# Reading an antibody interface with a Flavonifractor S-layer homology protein

The target is an S-layer homology domain-containing protein from Flavonifractor, possibly just one domain of it. The binder is an antibody Fv, made of heavy and light variable domains.

Target sequence: APDDTVTREQLATILYRYAEYKEYDVSAKGDLTTFADGSTVSTWAADGMTWAVGAQLITGKDGGKLDPTGTATRAEVATILMRFCENVAK

Starting design: VH: QVQLVQSGAEVKKPGSSVKVSCKASGGTFSGGSIGWVRQAPGQGLEWVGSVFRNTGNANYARKFQGRVTITADKSSNIAYMELTSLRFEDTAVYYCARGRMELDVEELTVGFGNMAVWGQGTTVTVSS VL: QSALTQPPSASGSPGQSVTISCTGTYNDPGGDNYVSWYQQHAGKVPKLMIFEDSKRPSGVPDRFSGSKSGNTASLTVSGLQAEDEADYYCSSYNLLTAIAVFGGGTKLTVL

The two are predicted to dock like this:
């Protein structure tokens, strides 16, 4: 898509949808309550974010935060996609 | 080439339920997203819902929430749509169709290729 | 969930171009909806003509083209042929919610 911006919870959710489609293992579940802002994850993003944290695709940012609604930089998107390809989509 | 073959026509009374099946056969079967679309006589296409075969996660149009259940059995390559509390206006042809998604790591994007493969349709008639 | 509005009918003569509009309010989370177009001849199953706003599946002639700008997607059929007479439906799909919706359809008549 020509859109250049995506939030962290959007990216997690998109990858979760793709993993569901590809029938990759999506059983990993992280504990969002270990992050100071874990409760700010949008309802529609809860499954994707929980999975992405458990699968170690998305790690915390400064101060133990997920920053779910924060915009991911292109470097962050590239890092998360590399983790996805290496650890989920092998 | 992949084909989607649906169960046969059904005649049902108001208040009852119907369960339509959709089996994938032939060709290479890839991806696990199965969608359901209906078309009442003389009317347009209406999305009912979909399911991701691997997780069993289903999504429904708001209109059908509470009356529809969409499931998939990945071992048999069969998906099902069950619609309960049938009404006369549920009379329609019900299609299953296969969704597609693609990941482009160089463009950092996920694309969605829509319903490219359709079943032949199952006519459900709700009549007294 | 968003509604998609299409004109109920469109027409053109052989060889002309016809454009069918699809206008919707996309208020879903994230806002990234992909538009597809389907052709349906009377009594037949729908056929995918355009996906991801403007891409054509293999086997669909390049005289079918799609575009999207703002809240309006368009299907253009150039070099109109008699076989193009059919109903055309747009649909949108939201990757975040996995929810789709169809437009009401446009009956295209070739004069």

Every structure and binding effect here is a computed estimate that only experiment could confirm. Binder residues carry the prefix H: or L: for the heavy or light chain, while target residues have none. Numbering runs sequentially along each chain, not by an antibody scheme.

The starting design sits across the target's helical stretch from Gln10 to Tyr21. At one end, H:Gly32 in CDR-H1 makes a backbone-to-backbone hydrogen bond with Tyr21. In CDR-H2, H:Phe52 lies against Arg17, Glu20 and Tyr21, H:Thr55 and H:Asn57 hydrogen-bond to Glu20, and H:Arg53 forms a salt bridge with Glu23 in the following loop.

CDR-H3 covers a largely hydrophobic surface that includes Ile14, Tyr18, Tyr21, Val77, Leu81 and Phe84. From CDR-L3, L:Leu96 nestles among Gln10, Thr13, Ile14 and Trp44, and its backbone hydrogen-bonds to Arg17.

A script chooses the substitutions. Each mutant is built on and compared with the best design so far, called the incumbent.

## 1. H:p.Gly31Ser, H:p.Gly32Ser and L:p.Asp32Gly

With these substitutions in CDR-H1 and CDR-L1, computed binding goes down, and the starting design remains the incumbent. H:Gly31 only brushes Tyr21 and Glu23, whereas serine there hydrogen-bonds to the Tyr21 backbone and rests against Tyr21 and Lys22. Next door, H:Ser32 loses the backbone hydrogen bond that glycine makes with Tyr21. Light-chain position 32 has no lasting contact in either form. The lost bond is a plausible cost, but this mutant cannot separate the substitutions.

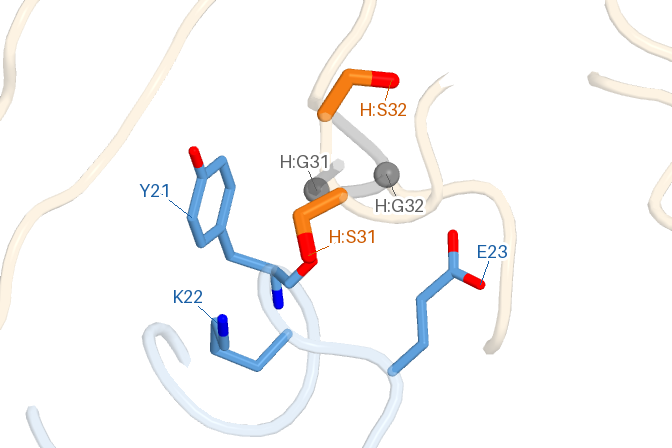
H:p.Gly31Ser and H:p.Gly32Ser beside Tyr21, Lys22 and Glu23, with old side chains in gray, new ones in orange and target residues in blue. Here and below, any dashes link polar atoms that lie close in one sampled model; the discussion ignores those that don't recur across predictions.

## 2. H:p.Phe52Leu

Leucine at this CDR-H2 position lowers computed binding and is dropped. Phenylalanine spans Arg17, Glu20 and Tyr21, while leucine reaches only the latter two. A flat aromatic ring can lie along an arginine side chain as well as against a tyrosine, so the smaller, branched leucine probably covers this face less well.

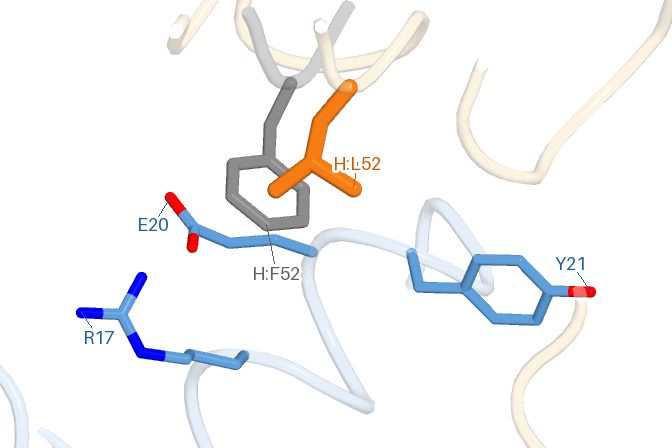
H:p.Phe52Leu with target residues Arg17, Glu20 and Tyr21.

## 3. H:p.Gly99Asp, H:p.Arg100Val and L:p.Pro29Val

Computed binding falls with this set, so the incumbent stays. In CDR-H3, H:Arg100 leans on Tyr21, a contact the shorter valine cannot keep. Position H:99 only grazes Tyr21 as either glycine or aspartate. In CDR-L1, valine gives up the faint touch of L:Pro29 on Trp44. Either loss of contact with an aromatic residue could contribute.

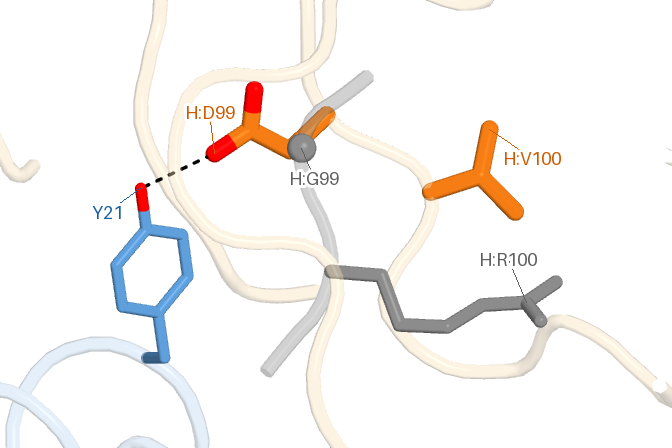
H:p.Gly99Asp and H:p.Arg100Val near the target's Tyr21.

## 4. H:p.Gly32Ser

On its own, this substitution sends computed binding down and is not kept. As in mutant 1, the backbone hydrogen bond to Tyr21 gives way to a glancing contact, and here H:Leu103 also leaves Phe84. Glycine allows close approaches and backbone angles that other residues resist, which may be what this bond requires. The substitution could also account for the decline in mutant 1.

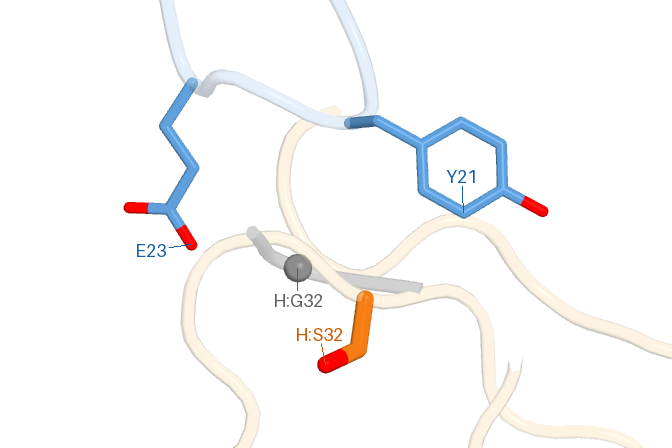
H:p.Gly32Ser next to target residues Tyr21 and Glu23.

## 5. L:p.Asp32Tyr

Computed binding goes up with tyrosine at this CDR-L1 position, and the mutant becomes the incumbent. Aspartate has no stable contact with the target, but tyrosine reaches Ile14. Nearby, L:Leu95 settles against Arg17 as H:Met101 loses that contact. The likely benefit is that a long aromatic side chain covers hydrophobic surface for which a short, charged one is poorly suited.

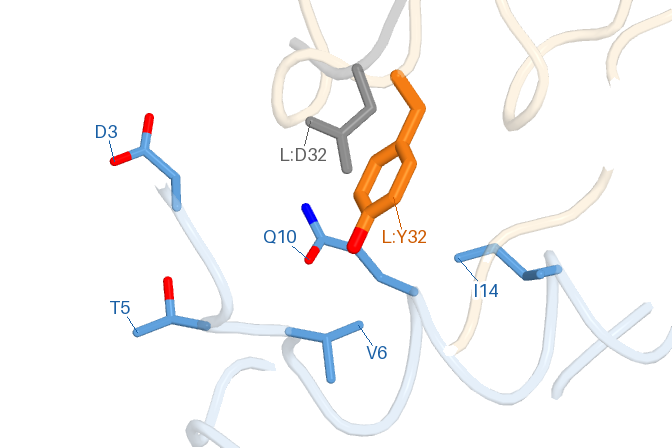
L:p.Asp32Tyr with target residues Asp3, Thr5, Val6, Gln10 and Ile14.

## 6. H:p.Arg53Phe

This CDR-H2 substitution leaves computed binding about level, and the incumbent keeps its arginine. The salt bridge and packing with Glu23 disappear, and phenylalanine finds no partner. Elsewhere, H:Thr55 gains Val26 and L:Tyr32 gains Gln10, while L:Leu96 loses Ile14. The bridge may be worth little, as is common for charge pairs exposed to water, or the new contacts may offset its loss.

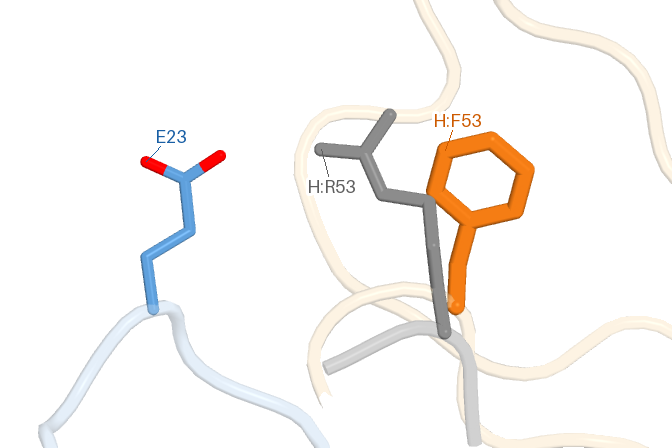
H:p.Arg53Phe beside the target's Glu23.

## 7. H:p.Gly99Arg

Computed binding hardly moves, and the substitution is not adopted. Arginine, like glycine, only skims Tyr21, so this CDR-H3 position seems to accept a large side chain without using it. L:Tyr32 again gains Gln10 and L:Leu96 again loses Ile14. Because the same shifts follow unrelated substitutions, they may reflect small variations in the modelled pose.

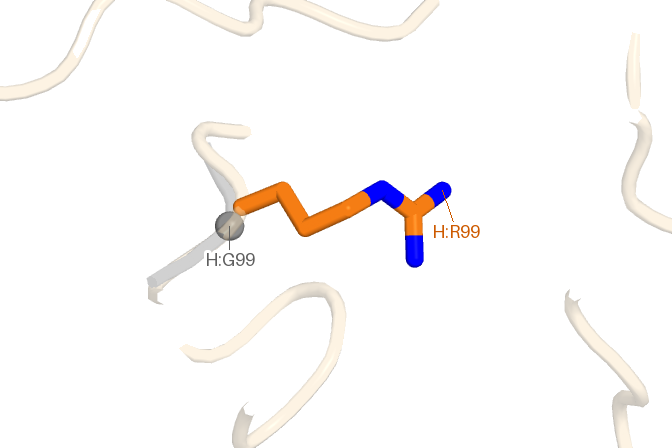
H:p.Gly99Arg, with no target residue near enough to be drawn.

## 8. L:p.Leu96Ala

Alanine here in CDR-L3 brings computed binding down, leaving the incumbent in place. It keeps Thr13, Trp44 and the backbone hydrogen bond to Arg17, but no longer reaches Gln10 or Ile14. New heavy-chain contacts with Glu20, Arg17 and Ala78 do not make up the difference. A methyl group probably leaves empty space that leucine fills.

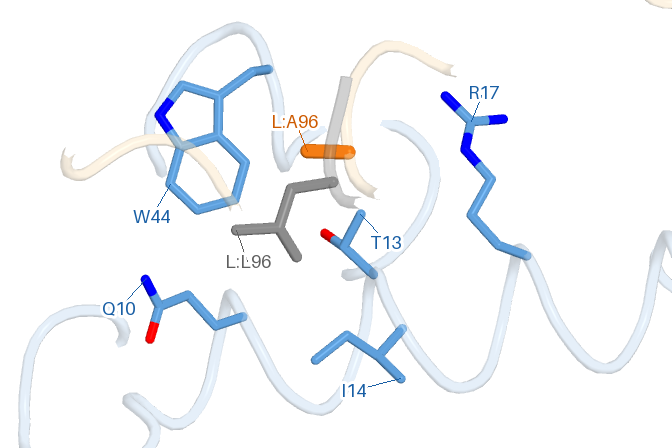
L:p.Leu96Ala among target residues Gln10, Thr13, Ile14, Arg17 and Trp44.

## 9. H:p.Leu103Ile

Swapping these isomers in CDR-H3 makes no real difference to computed binding, so leucine stays. Leucine rests on Tyr18, while isoleucine, which branches closer to the backbone, has no persistent contact. This particular contact therefore appears dispensable, at least when the replacement is still hydrophobic.

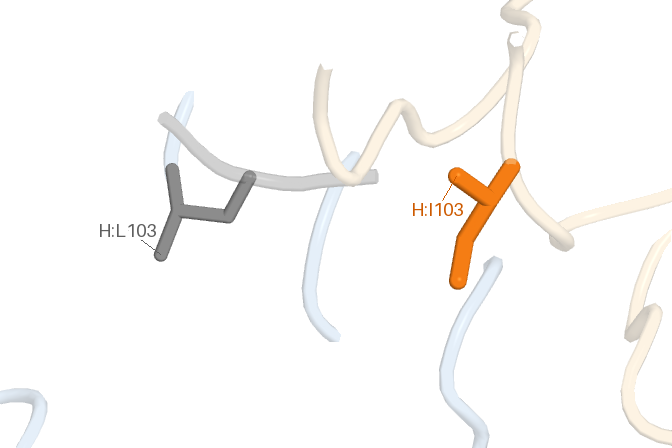
H:p.Leu103Ile, with the old binder laid onto the new pose and no target residue close enough to be drawn.

## 10. L:p.Leu96Val

With valine, computed binding drops and the incumbent holds. Valine retains Thr13, Ile14, Trp44 and the backbone bond to Arg17, but misses Gln10. Its neighbour L:Leu95 loses both its packing and its backbone hydrogen bond with Arg17, and H:Asn57 loses a hydrogen bond to Tyr16, although contacts with Val6, Arg17 and Ala78 appear elsewhere. Both alanine and valine fall short of Gln10, which suggests that leucine's length matters.

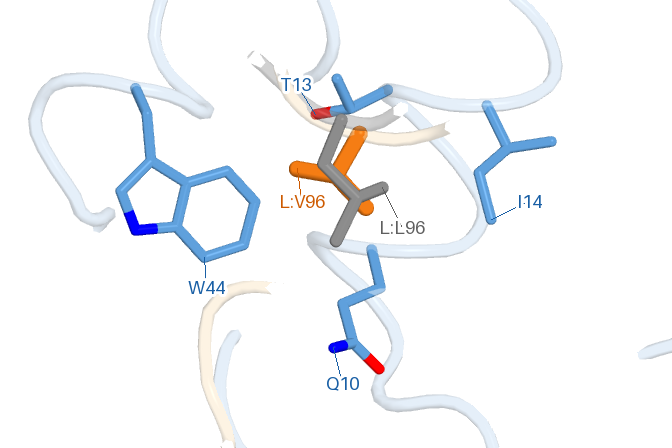
L:p.Leu96Val among target residues Gln10, Thr13, Ile14 and Trp44.

## 11. H:p.Thr55Asn, H:p.Asn57Lys and L:p.Tyr32Leu

Computed binding goes down sharply, and none of these is carried forward. H:Thr55 hydrogen-bonds to Glu20 and lies against it, but asparagine scarcely reaches it. H:Asn57 hydrogen-bonds to Tyr16 and Glu20, whereas lysine loses those bonds and brings a positive charge close to Arg17. L:Leu32 keeps the Ile14 contact, and L:Gly30 gains a backbone bond to Gln10. Broken polar pairing and charge repulsion in CDR-H2 are the likeliest causes, though no substitution is isolated.

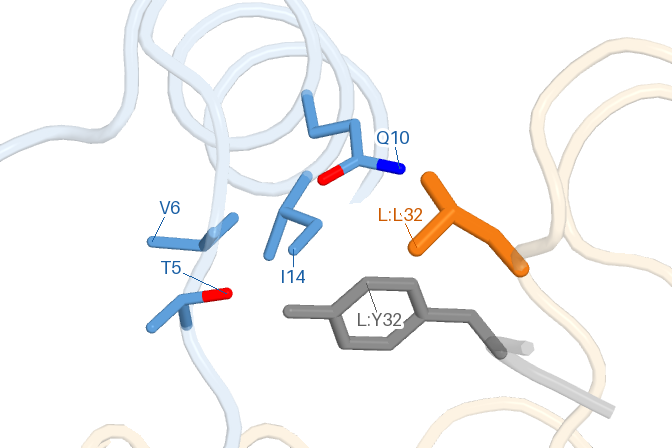
L:p.Tyr32Leu with target residues Thr5, Val6, Gln10 and Ile14.

## 12. H:p.Phe52Trp, H:p.Gly99Lys and L:p.Leu96Phe

This combination causes a large fall in computed binding and is discarded. H:Trp52 and L:Phe96 keep the same partners as the residues they replace, and H:Lys99 remains marginal, so their own contacts do not explain the result. Around them, L:Tyr32 loses Ile14 and L:Leu95 loses its hold on Arg17, while H:Met101 gains Arg17 and L:Gly30 bonds to Gln10. The extra bulk may displace neighbours, but no single substitution can be blamed.

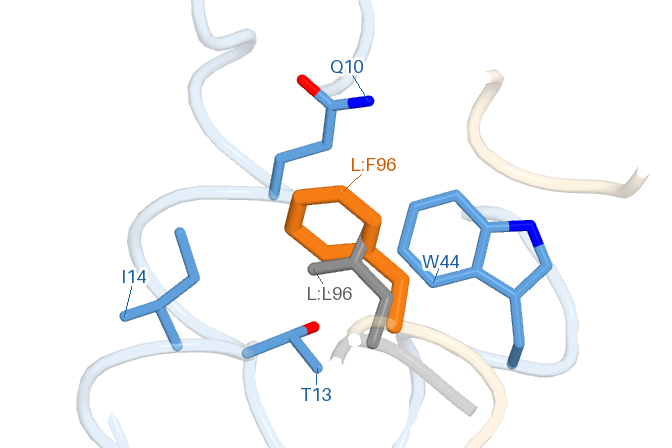
L:p.Leu96Phe among target residues Gln10, Thr13, Ile14 and Trp44.

## 13. L:p.Pro29Val

Tested alone, this CDR-L1 substitution reduces computed binding, and proline is retained. In the incumbent, L:Pro29 sits against Trp44, a contact that valine loses. L:Leu95 also lets go of Arg17, and gains elsewhere, including a hydrogen bond from L:Tyr32 to the Thr5 backbone, do not compensate. Proline stacks well on aromatic rings and stiffens loops, and either property could matter here.

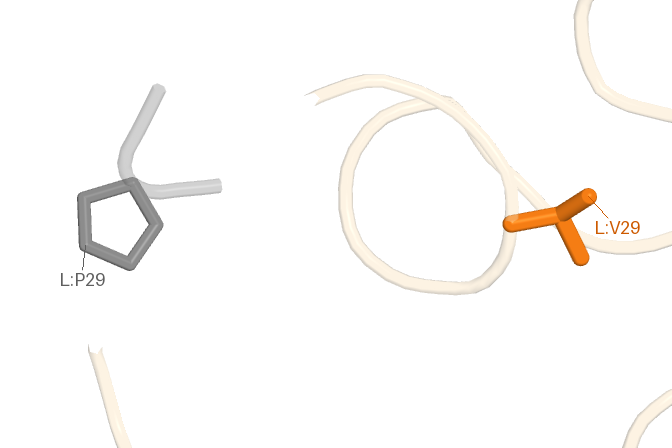
L:p.Pro29Val, with the old binder laid onto the new pose and no target residue near enough to be drawn.

## 14. H:p.Glu102Thr, H:p.Asn114Ala and L:p.Leu95Ile

Together these raise computed binding, and all three enter the new incumbent. In CDR-H3, H:Glu102 has no stable contact and threonine only brushes Tyr18, while H:114 makes no lasting contact in either form. In CDR-L3, isoleucine preserves leucine's packing on Ile14 and Arg17 and its backbone bond to Arg17.

The clearer changes lie elsewhere: H:Met101 regains Arg17, and L:Tyr32 extends over Val6 and Gln10. The loops may be seated better, but similar contacts arise in mutants that do not improve. The cause remains uncertain, and the credit belongs to the set.

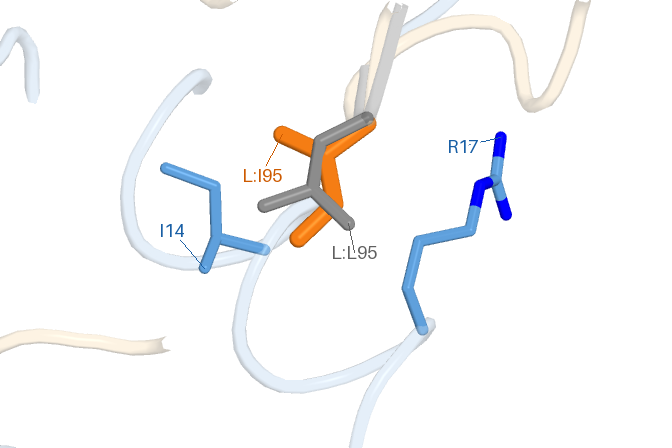
L:p.Leu95Ile beside target residues Ile14 and Arg17.

## 15. H:p.Gly99Phe, H:p.Leu103Asp and L:p.Tyr32Gly

Computed binding drops steeply, so the incumbent is unchanged. Glycine at L:32 forfeits tyrosine's packing on Val6, Gln10 and Ile14 and its hydrogen bond to the Thr5 backbone. H:Asp103 loses leucine's contacts with Tyr18 and Phe84, a surface ill suited to a charge.

H:Phe99 does pack against Tyr21, but the whole pose shifts. H:Arg100 leaves Tyr21 and H:Met101 leaves Arg17 and Tyr18, while H:Phe112 and H:Gly31 find new partners. Stripping hydrophobic contacts from both chains plausibly unseats the binder, though the individual effects are unknown.

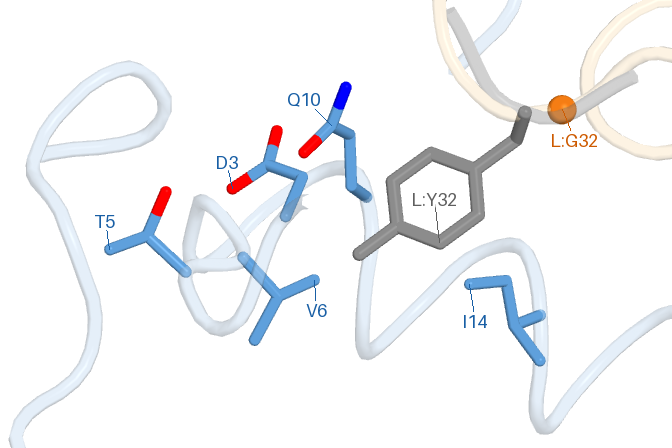
L:p.Tyr32Gly with target residues Asp3, Thr5, Val6, Gln10 and Ile14.

## 16. H:p.Phe52Leu, H:p.Leu108Ile and L:p.Ala98Ser

Here computed binding goes down by a wide margin, and the mutant is set aside. The complex cannot be modelled reliably, so no new contacts can be read. In the incumbent, H:Phe52 covers Arg17, Glu20 and Tyr21, H:Leu108 in CDR-H3 lies on Val77, Ala78 and Leu81, and L:Ala98 in CDR-L3 just touches Arg17. H:p.Phe52Leu is already unfavorable alone in mutant 2, but the share of the other substitutions cannot be determined.

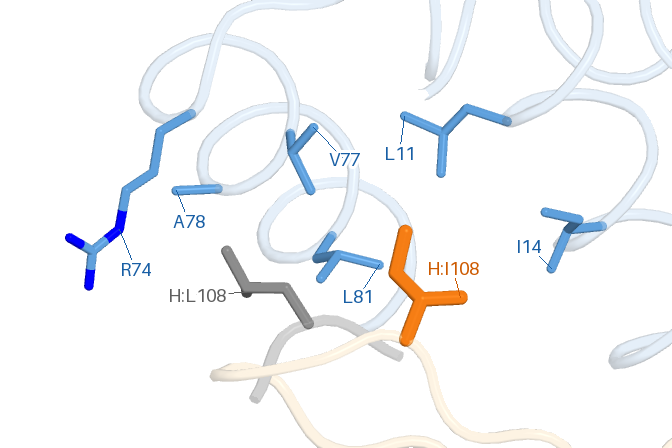
H:p.Leu108Ile with target residues Leu11, Ile14, Arg74, Val77, Ala78 and Leu81.

## What the target wants from a binder

The best design is mutant 14, which adds L:p.Asp32Tyr, H:p.Glu102Thr, H:p.Asn114Ala and L:p.Leu95Ile to the start. Its computed binding is far above that of the starting design, and its interface is predicted with confidence.

Final design: VH: QVQLVQSGAEVKKPGSSVKVSCKASGGTFSGGSIGWVRQAPGQGLEWVGSVFRNTGNANYARKFQGRVTITADKSSNIAYMELTSLRFEDTAVYYCARGRMTLDVEELTVGFGAMAVWGQGTTVTVSS VL: QSALTQPPSASGSPGQSVTISCTGTYNDPGGYNYVSWYQQHAGKVPKLMIFEDSKRPSGVPDRFSGSKSGNTASLTVSGLQAEDEADYYCSSYNILTAIAVFGGGTKLTVL

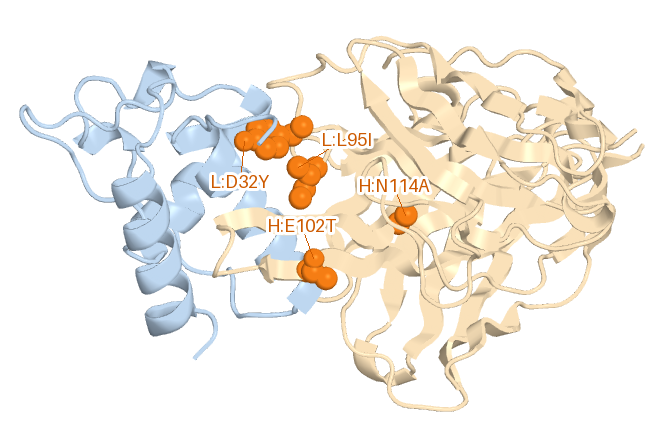
The whole final complex, with the target in pale blue, the binder in pale orange and side chains that differ from the start as orange spheres.

The predictions favor close, mostly hydrophobic coverage of the helix from Gln10 to Tyr21. Single substitutions support tyrosine at L:32 over Ile14, leucine at L:96 between Gln10 and Trp44, and proline at L:29 against Trp44. On the heavy chain, they support phenylalanine at H:52 across Arg17 and Tyr21, and glycine at H:32 for the backbone bond to Tyr21.

The modelled interface also uses L:Ile95, H:Arg100, H:Met101, H:Leu108 and H:Val110 for packing, and the neutral polar H:Thr55 and H:Asn57 for bonding to Glu20, but none is tested alone. The salt bridge from H:Arg53 to Glu23 looks optional, and the framework residue H:Lys74 also pairs with Glu23 in the final model. H:99 tolerates arginine and H:103 isoleucine, without predicted gain.

The predictions argue against shrinking the side chains at H:52 or L:96, putting serine at H:32, or exchanging L:Pro29 for valine. More tentatively, since the evidence comes from combined substitutions, they disfavor larger rings at H:52 and L:96, a positive charge beside Arg17, and an acidic residue facing Tyr18 and Phe84.